Engineer: The target is a DUF4440 domain-containing protein from the Bacteroidota/Chlorobiota group: MRQLSTIILLTVISQIKSYSQSHKQMEQAIRETVIKIEQAAAERNNNLLNSLLHEDYRVIANRFKGSNEVTIISKGNYLVMMKNGKIGGTKYSIEFNQINITSHTAIVDLTYKSESEPDMHKYLVLIQNEENSWEVISDIPLVLE

The starting design is a 63-residue minibinder: SPMTEQEVVERRLREKSREAKEAGSEGERDRIIREPVDFLVSLKRLFGDDVEEDLAWFRRLAQ

Folding the sequences together gives this model.
């Protein structure tokens, strides 16, 4: 009775430890993906961006920079803007405000910080693909009035 | 030397215009035109670029 109860308790503790480690590994992989995307945008590395962005990637900008409209930028148009220098090229540090993981989907609340450019607060939506790699499928810049 | 921002935009607009003119149906033409229209709208809304002449031209192609 005591030996069986001890085995059950150790098994439960081991399972809790395994779940905690798996969640930390997923969170770390998400952080690494976001860091790589920031670095790729700073370097205008379109080949790397293409691999880290989902095929259906969209920037969804509501009322951005004084616009009264919702502007949606497809992956293809985003990469063209990056190639022609309209966006990208600035190095940011990343402040991770919150990371929420549900199964194969994550949302990241973050702030890109720069000494030379205004800060950029945004949500990123990531999905985990069949190879267990994380890809960004949405970028939602947040406007503060 | 790398293409300027204006040259990249102009090349893309010429390519999409040619594809639209070669389209085999009105529906195919409209699909081809949507991408450059969305791009020009994005340039205007996000950067304040003057794109009205190009937008008007592509909108006429969609008729």
């Amino acid at each position: 009775m005591r030996q069986l109860s001890t085995i059950i308790l150790l098994t439960v503790i081991s399972q809790i430890k395994s779940y905690s480690q798996s969640h930390k590994q997923m969170e770390q992989a998400i952080r690494e993906t976001v860091i790589k995307i920031e670095q790729a945008a700073a370097e205008r590395n379109n080949n790397l961006l293409n691999s880290l962005l989902h095929e259906d990637y969209r920037v969804i900008a509501n009322r951005f920079k004084g616009s009264n409209e919702v502007t949606i930028i497809s992956k293809g148009n985003y990469l063209v803007m990056m190639k022609n220098g309209k966006i990208g090229g600035t190095k940011y540090s990343i402040e991770f405000n919150q990371i929420n993981i549900t199964s194969h989907t994550a949302i990241v609340d973050l702030t890109y910080k720069s000494e030379s450019e205004p800060d950029m607060h945004k949500y990123l939506v990531l999905i985990q693909n069949e190879e267990n790699s994380w890809e960004v499928i949405s970028d939602i810049p947040l406007v503060l009035e | 030397s790398p293409m300027t921002e204006q040259e990249v935009v102009e090349r893309r607009l010429r390519e999409k215009s040619r594809e639209a003119k070669e389209a085999g149906s009105e529906g195919e033409r409209d699909r081809i035109i949507r991408e450059p229209v969305d791009f020009l709208v994005s340039l205007k809304r996000l950067f304040g670029d003057d794109v009205e002449e190009d937008l008007a031209w592509f909108r006429r192609l969609a008729q």

What does the site look like?

Analyst: It spans a target helix carrying Asn77, Val80, Met81 and Asn84, a strand carrying Val70, Thr71 and Ile73, and loops carrying Phe64, Glu69, Lys86 and Ile87. The binder's first helix meets the target helix, while its second lies across helix, strand and loops. All structures and effects on binding here are computational calls from a model's assessment of the interface, not measurements.

Engineer: Can you tell me whether R45D makes this a weaker or a stronger binder?

Analyst: Weaker, by prediction. Arg45, on the binder's second helix, forms a salt bridge with target Glu69, rests against Thr71 and hydrogen-bonds to the Val70 backbone. Aspartate yields no reliable pose, plausibly because it is shorter and brings a negative charge toward Glu69. The start remains the running best.

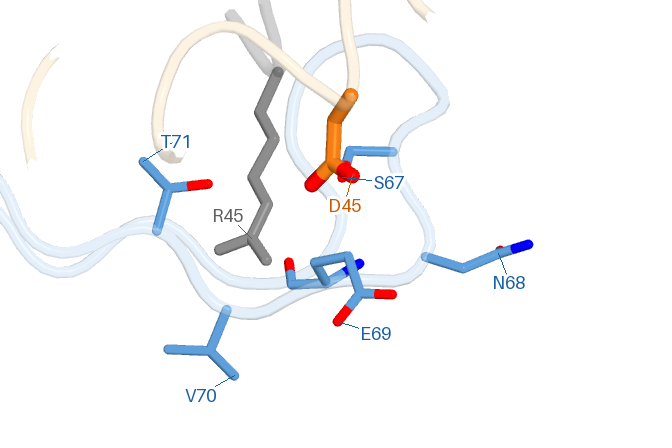
R45D laid onto the earlier pose near target Glu69, Val70 and Thr71, with the old side chain gray, the new one orange and target residues blue. Here and below, any dashes link polar atoms that lie close in one sampled model; a bond that most other predictions lack is treated as absent in the text.

Engineer: Is S42A an improvement or a regression over the running best?

Analyst: A predicted improvement, and it is carried forward. Ser42, on the second helix, only grazes target Thr71, Ile72, Ile73 and Met81. Alanine brushes the same set except Ile72, and binder Leu46 loses its contact with target Ile73. With no added packing, the likely explanation is that alanine favors a helix and suits these largely nonpolar surroundings better than a hydroxyl does.

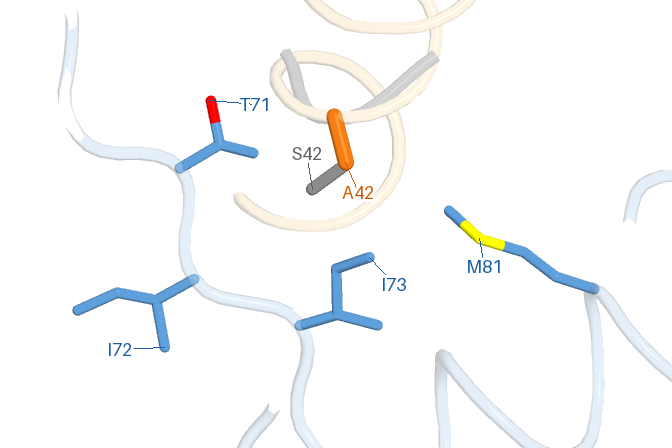
S42A beside target Thr71, Ile72, Ile73 and Met81.

Engineer: Is the F47P version a better binder than the running best?

Analyst: No, it is predicted to be far poorer. Binder Phe47 lies against target Lys86, and with proline the complex cannot be placed with confidence. Proline removes both the aromatic ring and a backbone hydrogen-bond donor, so it may also distort the end of the second helix.

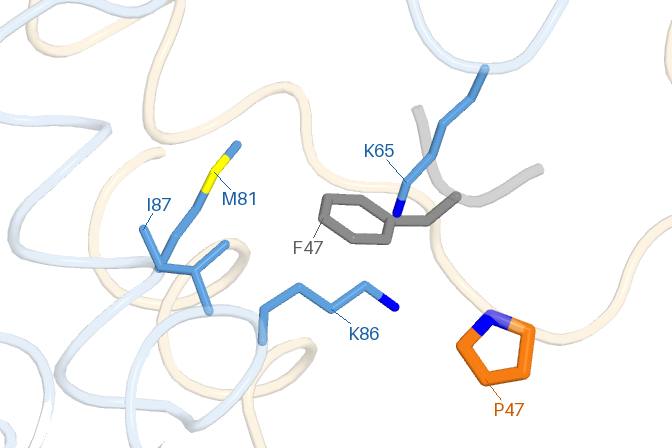
F47P laid onto the earlier pose near target Met81, Lys86 and Ile87.

Engineer: Verdict on L46E?

Analyst: Highly detrimental, as modelled. Leu46, on the second helix, nestles against target Phe64 and Thr71, whereas the glutamate candidate has no dependable pose. Pressing a carboxylate against an aromatic patch probably costs it water without supplying a charged partner.

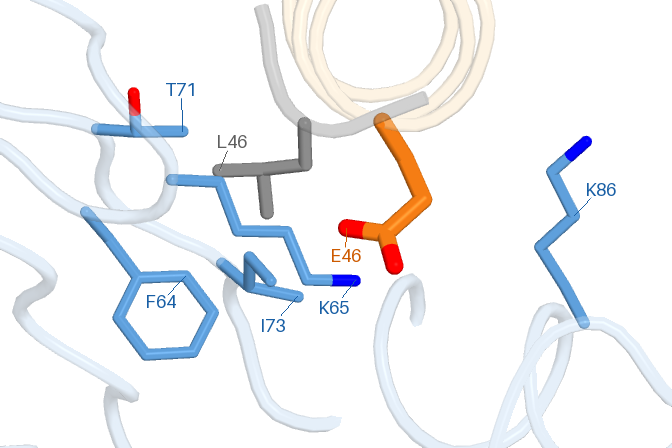
L46E laid onto the earlier pose near target Phe64, Thr71 and Ile73.

Engineer: Can L46F be regarded as beneficial for engaging the target?

Analyst: No, it is predicted to be detrimental. Phenylalanine keeps leucine's contacts with target Phe64 and Thr71 and adds Ala61 and Ile73. Binder Ala42 also settles against target Ile73, and binder Arg45 gains a hydrogen bond to target Thr71. These gains do not explain the result, though the larger, rigid ring may fit with some strain.

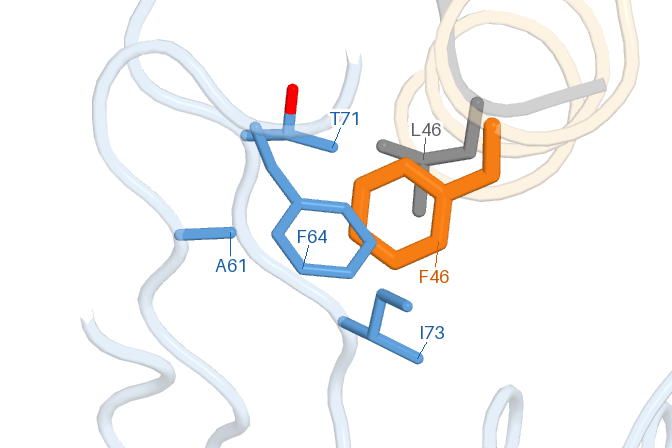
L46F among target Ala61, Phe64, Thr71 and Ile73.

Engineer: Tag the E5V candidate as better, worse or a tie.

Analyst: Worse, in the prediction. Glu5, early in the binder's first helix, leans on target Asn84, which valine hardly reaches. The shorter, branched side chain is also less suited to a helix and gives up a negative charge near target Lys86, either of which could contribute.

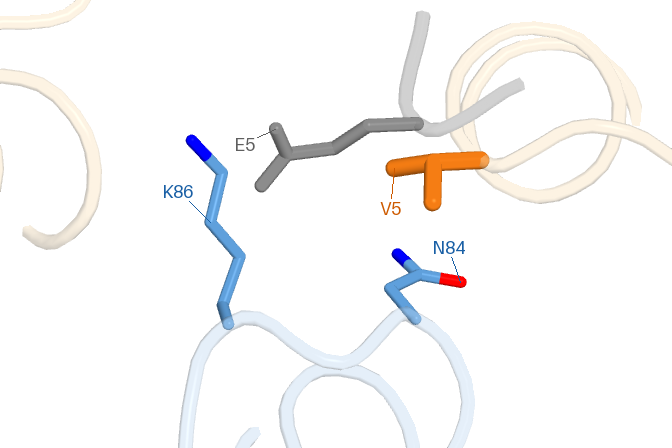
E5V near target Asn84 and Lys86.

Engineer: Does F39L make the binder weaker or stronger?

Analyst: Much weaker, as computed. Phe39 extends from the second helix onto target Asn77, Val80 and Met81, and leucine leaves the pose uncertain. Since leucine is also hydrophobic, this patch seems to need the size or flat face of the ring.

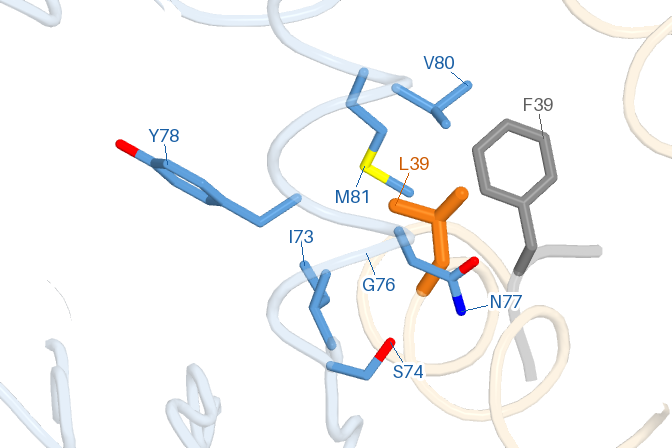
F39L laid onto the earlier pose near target Asn77, Val80 and Met81.

Engineer: In terms of binding, is D38V an improvement or a regression?

Analyst: A large predicted regression. Binder Asp38 only skims target Asn77, yet the valine candidate has no trustworthy pose. So faint a contact does not account for the loss. Valine might instead be unsettling the second helix.

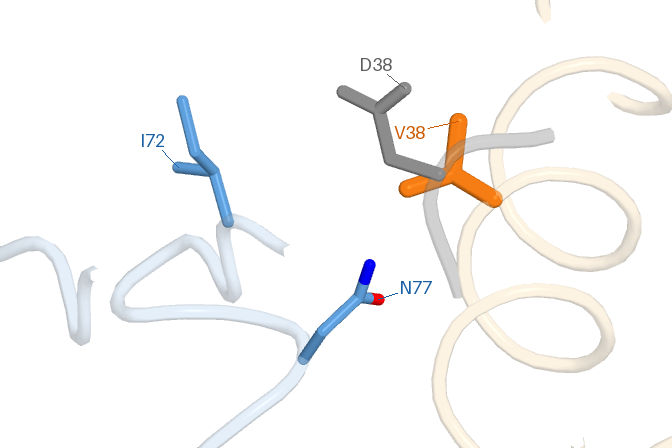
D38V near target Ile72 and Asn77.

Engineer: Is the V8L version a better binder than the running best?

Analyst: No, they are predicted to be about on par. Val8, on the first helix, touches target Asn84, and leucine reaches Lys83 as well. The extra reach brings no evident benefit, so the running best still carries only S42A.

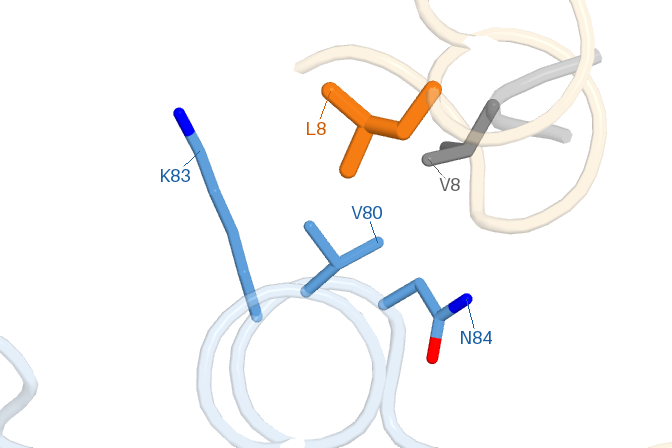
V8L beside target Val80, Lys83 and Asn84.

Engineer: Verdict on F47V?

Analyst: Strongly detrimental, by prediction. Binder Phe47 rests on target Lys86, and valine gives no convincing pose. As both valine and proline fare badly, the common cause is probably loss of the ring, which can cover the hydrocarbon stretch of a lysine side chain.

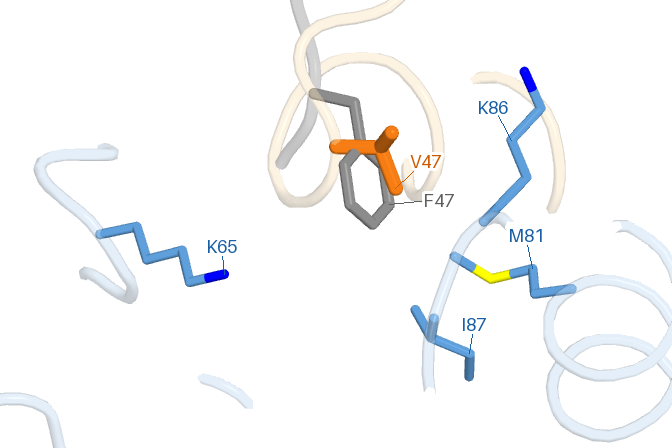
F47V near target Met81, Lys86 and Ile87.

Engineer: Can R45W be regarded as beneficial?

Analyst: No, it is expected to be very detrimental. Binder Arg45 lies along target Glu69 and Thr71 and donates a hydrogen bond to the Val70 backbone, while tryptophan produces no reliable arrangement. Together with the aspartate result, this suggests that the strand edge prefers a long, flexible, positively charged donor.

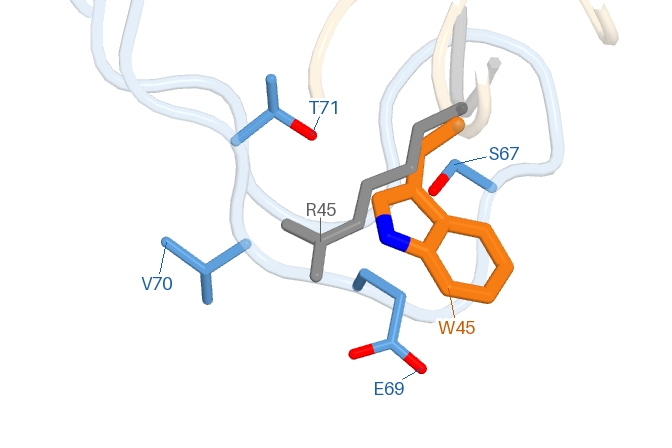
R45W near target Glu69, Val70 and Thr71.

Engineer: Better, worse or a tie for L46Y?

Analyst: Far worse, as modelled. Binder Leu46 fits against target Phe64 and Thr71, but tyrosine leaves the complex poorly defined. It may combine phenylalanine's awkward bulk with a hydroxyl that is costly to bury, which would agree with glutamate's poor showing here.

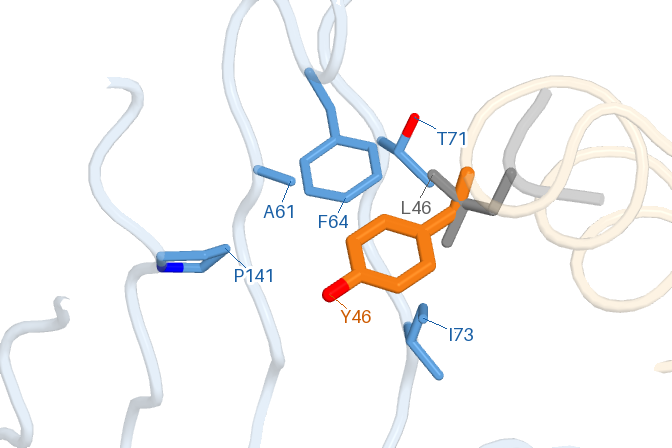
L46Y among target Ala61, Phe64, Thr71 and Ile73.

Engineer: Can you tell me whether F39S weakens or strengthens binding?

Analyst: It greatly weakens predicted binding. Binder Phe39 covers target Asn77, Val80 and Met81, and no credible pose emerges with serine. A small polar side chain presumably leaves that patch uncovered, and like leucine it cannot stand in for the ring.

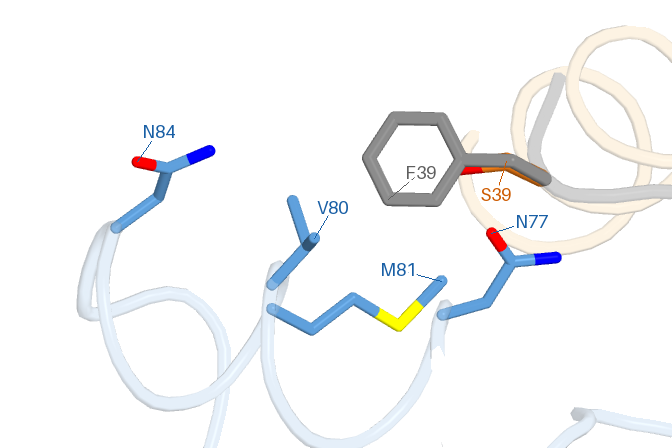
F39S near target Asn77, Val80 and Met81.

Engineer: Is S17A an improvement or a regression over the running best?

Analyst: A computed improvement, making S17A/S42A the running best. Neither serine nor alanine at this first-helix position keeps a steady contact with the target. Elsewhere, binder Leu43 gains packing against target Met81, and binder Phe47 against target Ile87. The effect looks indirect: alanine may stabilize the binder's helical fold and help seat the second helix.

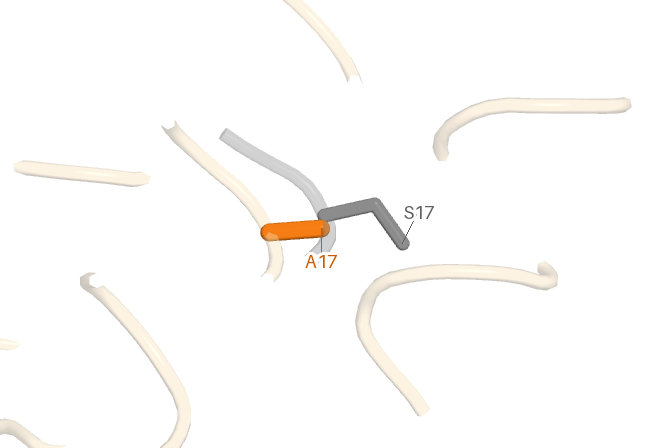
S17A, with no target residue close enough to be drawn.

Engineer: Is the R12Y version a better binder than the running best?

Analyst: Yes, it is predicted to be far better, and the mutation is carried forward. Arg12, on the first helix, hydrogen-bonds to target Asn77 and sits against Val80. Tyrosine does both too, while binder Val8 gains a contact with target Lys83. Such similar contacts hardly explain so large a gain. A rigid ring may cover Val80 better, and removing a positive charge may help near the target's lysines.

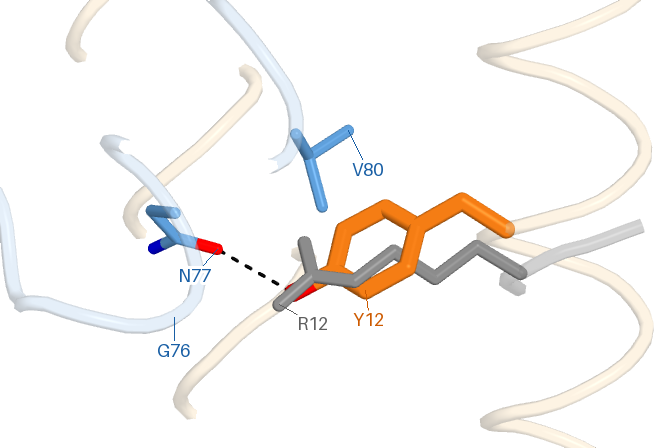
R12Y beside target Gly76, Asn77 and Val80.

Engineer: Verdict on E5Y?

Analyst: Severely detrimental, in the prediction. In the running best, binder Glu5 touches target Asn84 and forms a salt bridge with Lys86. Tyrosine lies against both but cannot pair charges. Valine also loses ground here, so the negative charge probably matters more than added packing.

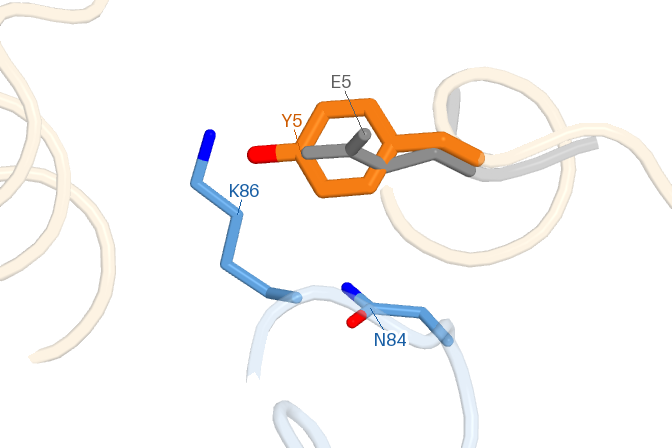
E5Y near target Asn84 and Lys86.

Engineer: Which candidate is best overall?

Analyst: R12Y/S17A/S42A, which is predicted to bind far better than the start and has a confidently modelled interface. Its sequence is: SPMTEQEVVERYLREKAREAKEAGSEGERDRIIREPVDFLVALKRLFGDDVEEDLAWFRRLAQ

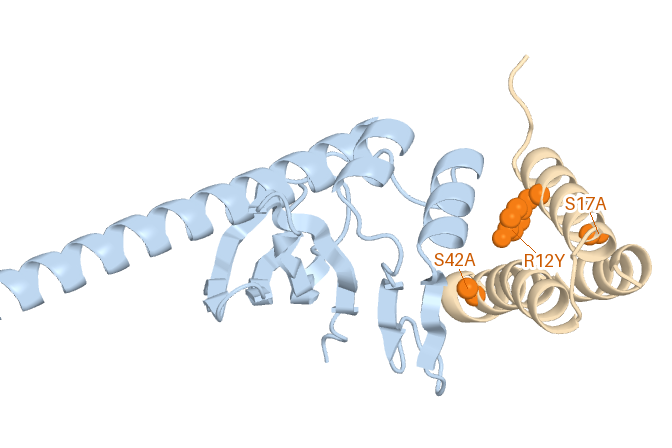
The whole final complex, with the target pale blue, the binder pale orange and the side chains changed by R12Y/S17A/S42A as orange spheres.

Engineer: What does this target want from a binder?

Analyst: The predictions favor a hydrophobic face on the binder's second helix. That means an aromatic Phe39 over target Asn77, Val80 and Met81, another ring at Phe47 against target Lys86 and Ile87, and a moderately sized Leu46 against target Phe64, Thr71 and Ile73. On the first helix, they favor Tyr12 for combining packing on target Val80 with a hydrogen bond to Asn77, while binder position 8 accepts valine or leucine.

Around that face they favor complementary polar groups: binder Arg45 by target Glu69 and the Val70 backbone, and binder Glu5 paired with target Lys86. Alanine is preferred to serine at binder positions 17 and 42, despite little or no direct contact. Binder Leu43 also meets target Met81 and Lys86, binder Glu35 hydrogen-bonds to target Ser74 and Asn77, and binder Asp49 pairs with target Lys86, though no candidate tests these positions.

In the binder, the predictions argue against removing the rings at 39 and 47, putting charge or aromatic bulk at 46, giving up the charges at 5 and 45, and replacing Asp38 with valine. Extra contacts alone are a poor guide, since larger side chains at 8 and 46 touch more of the target without improving predicted binding.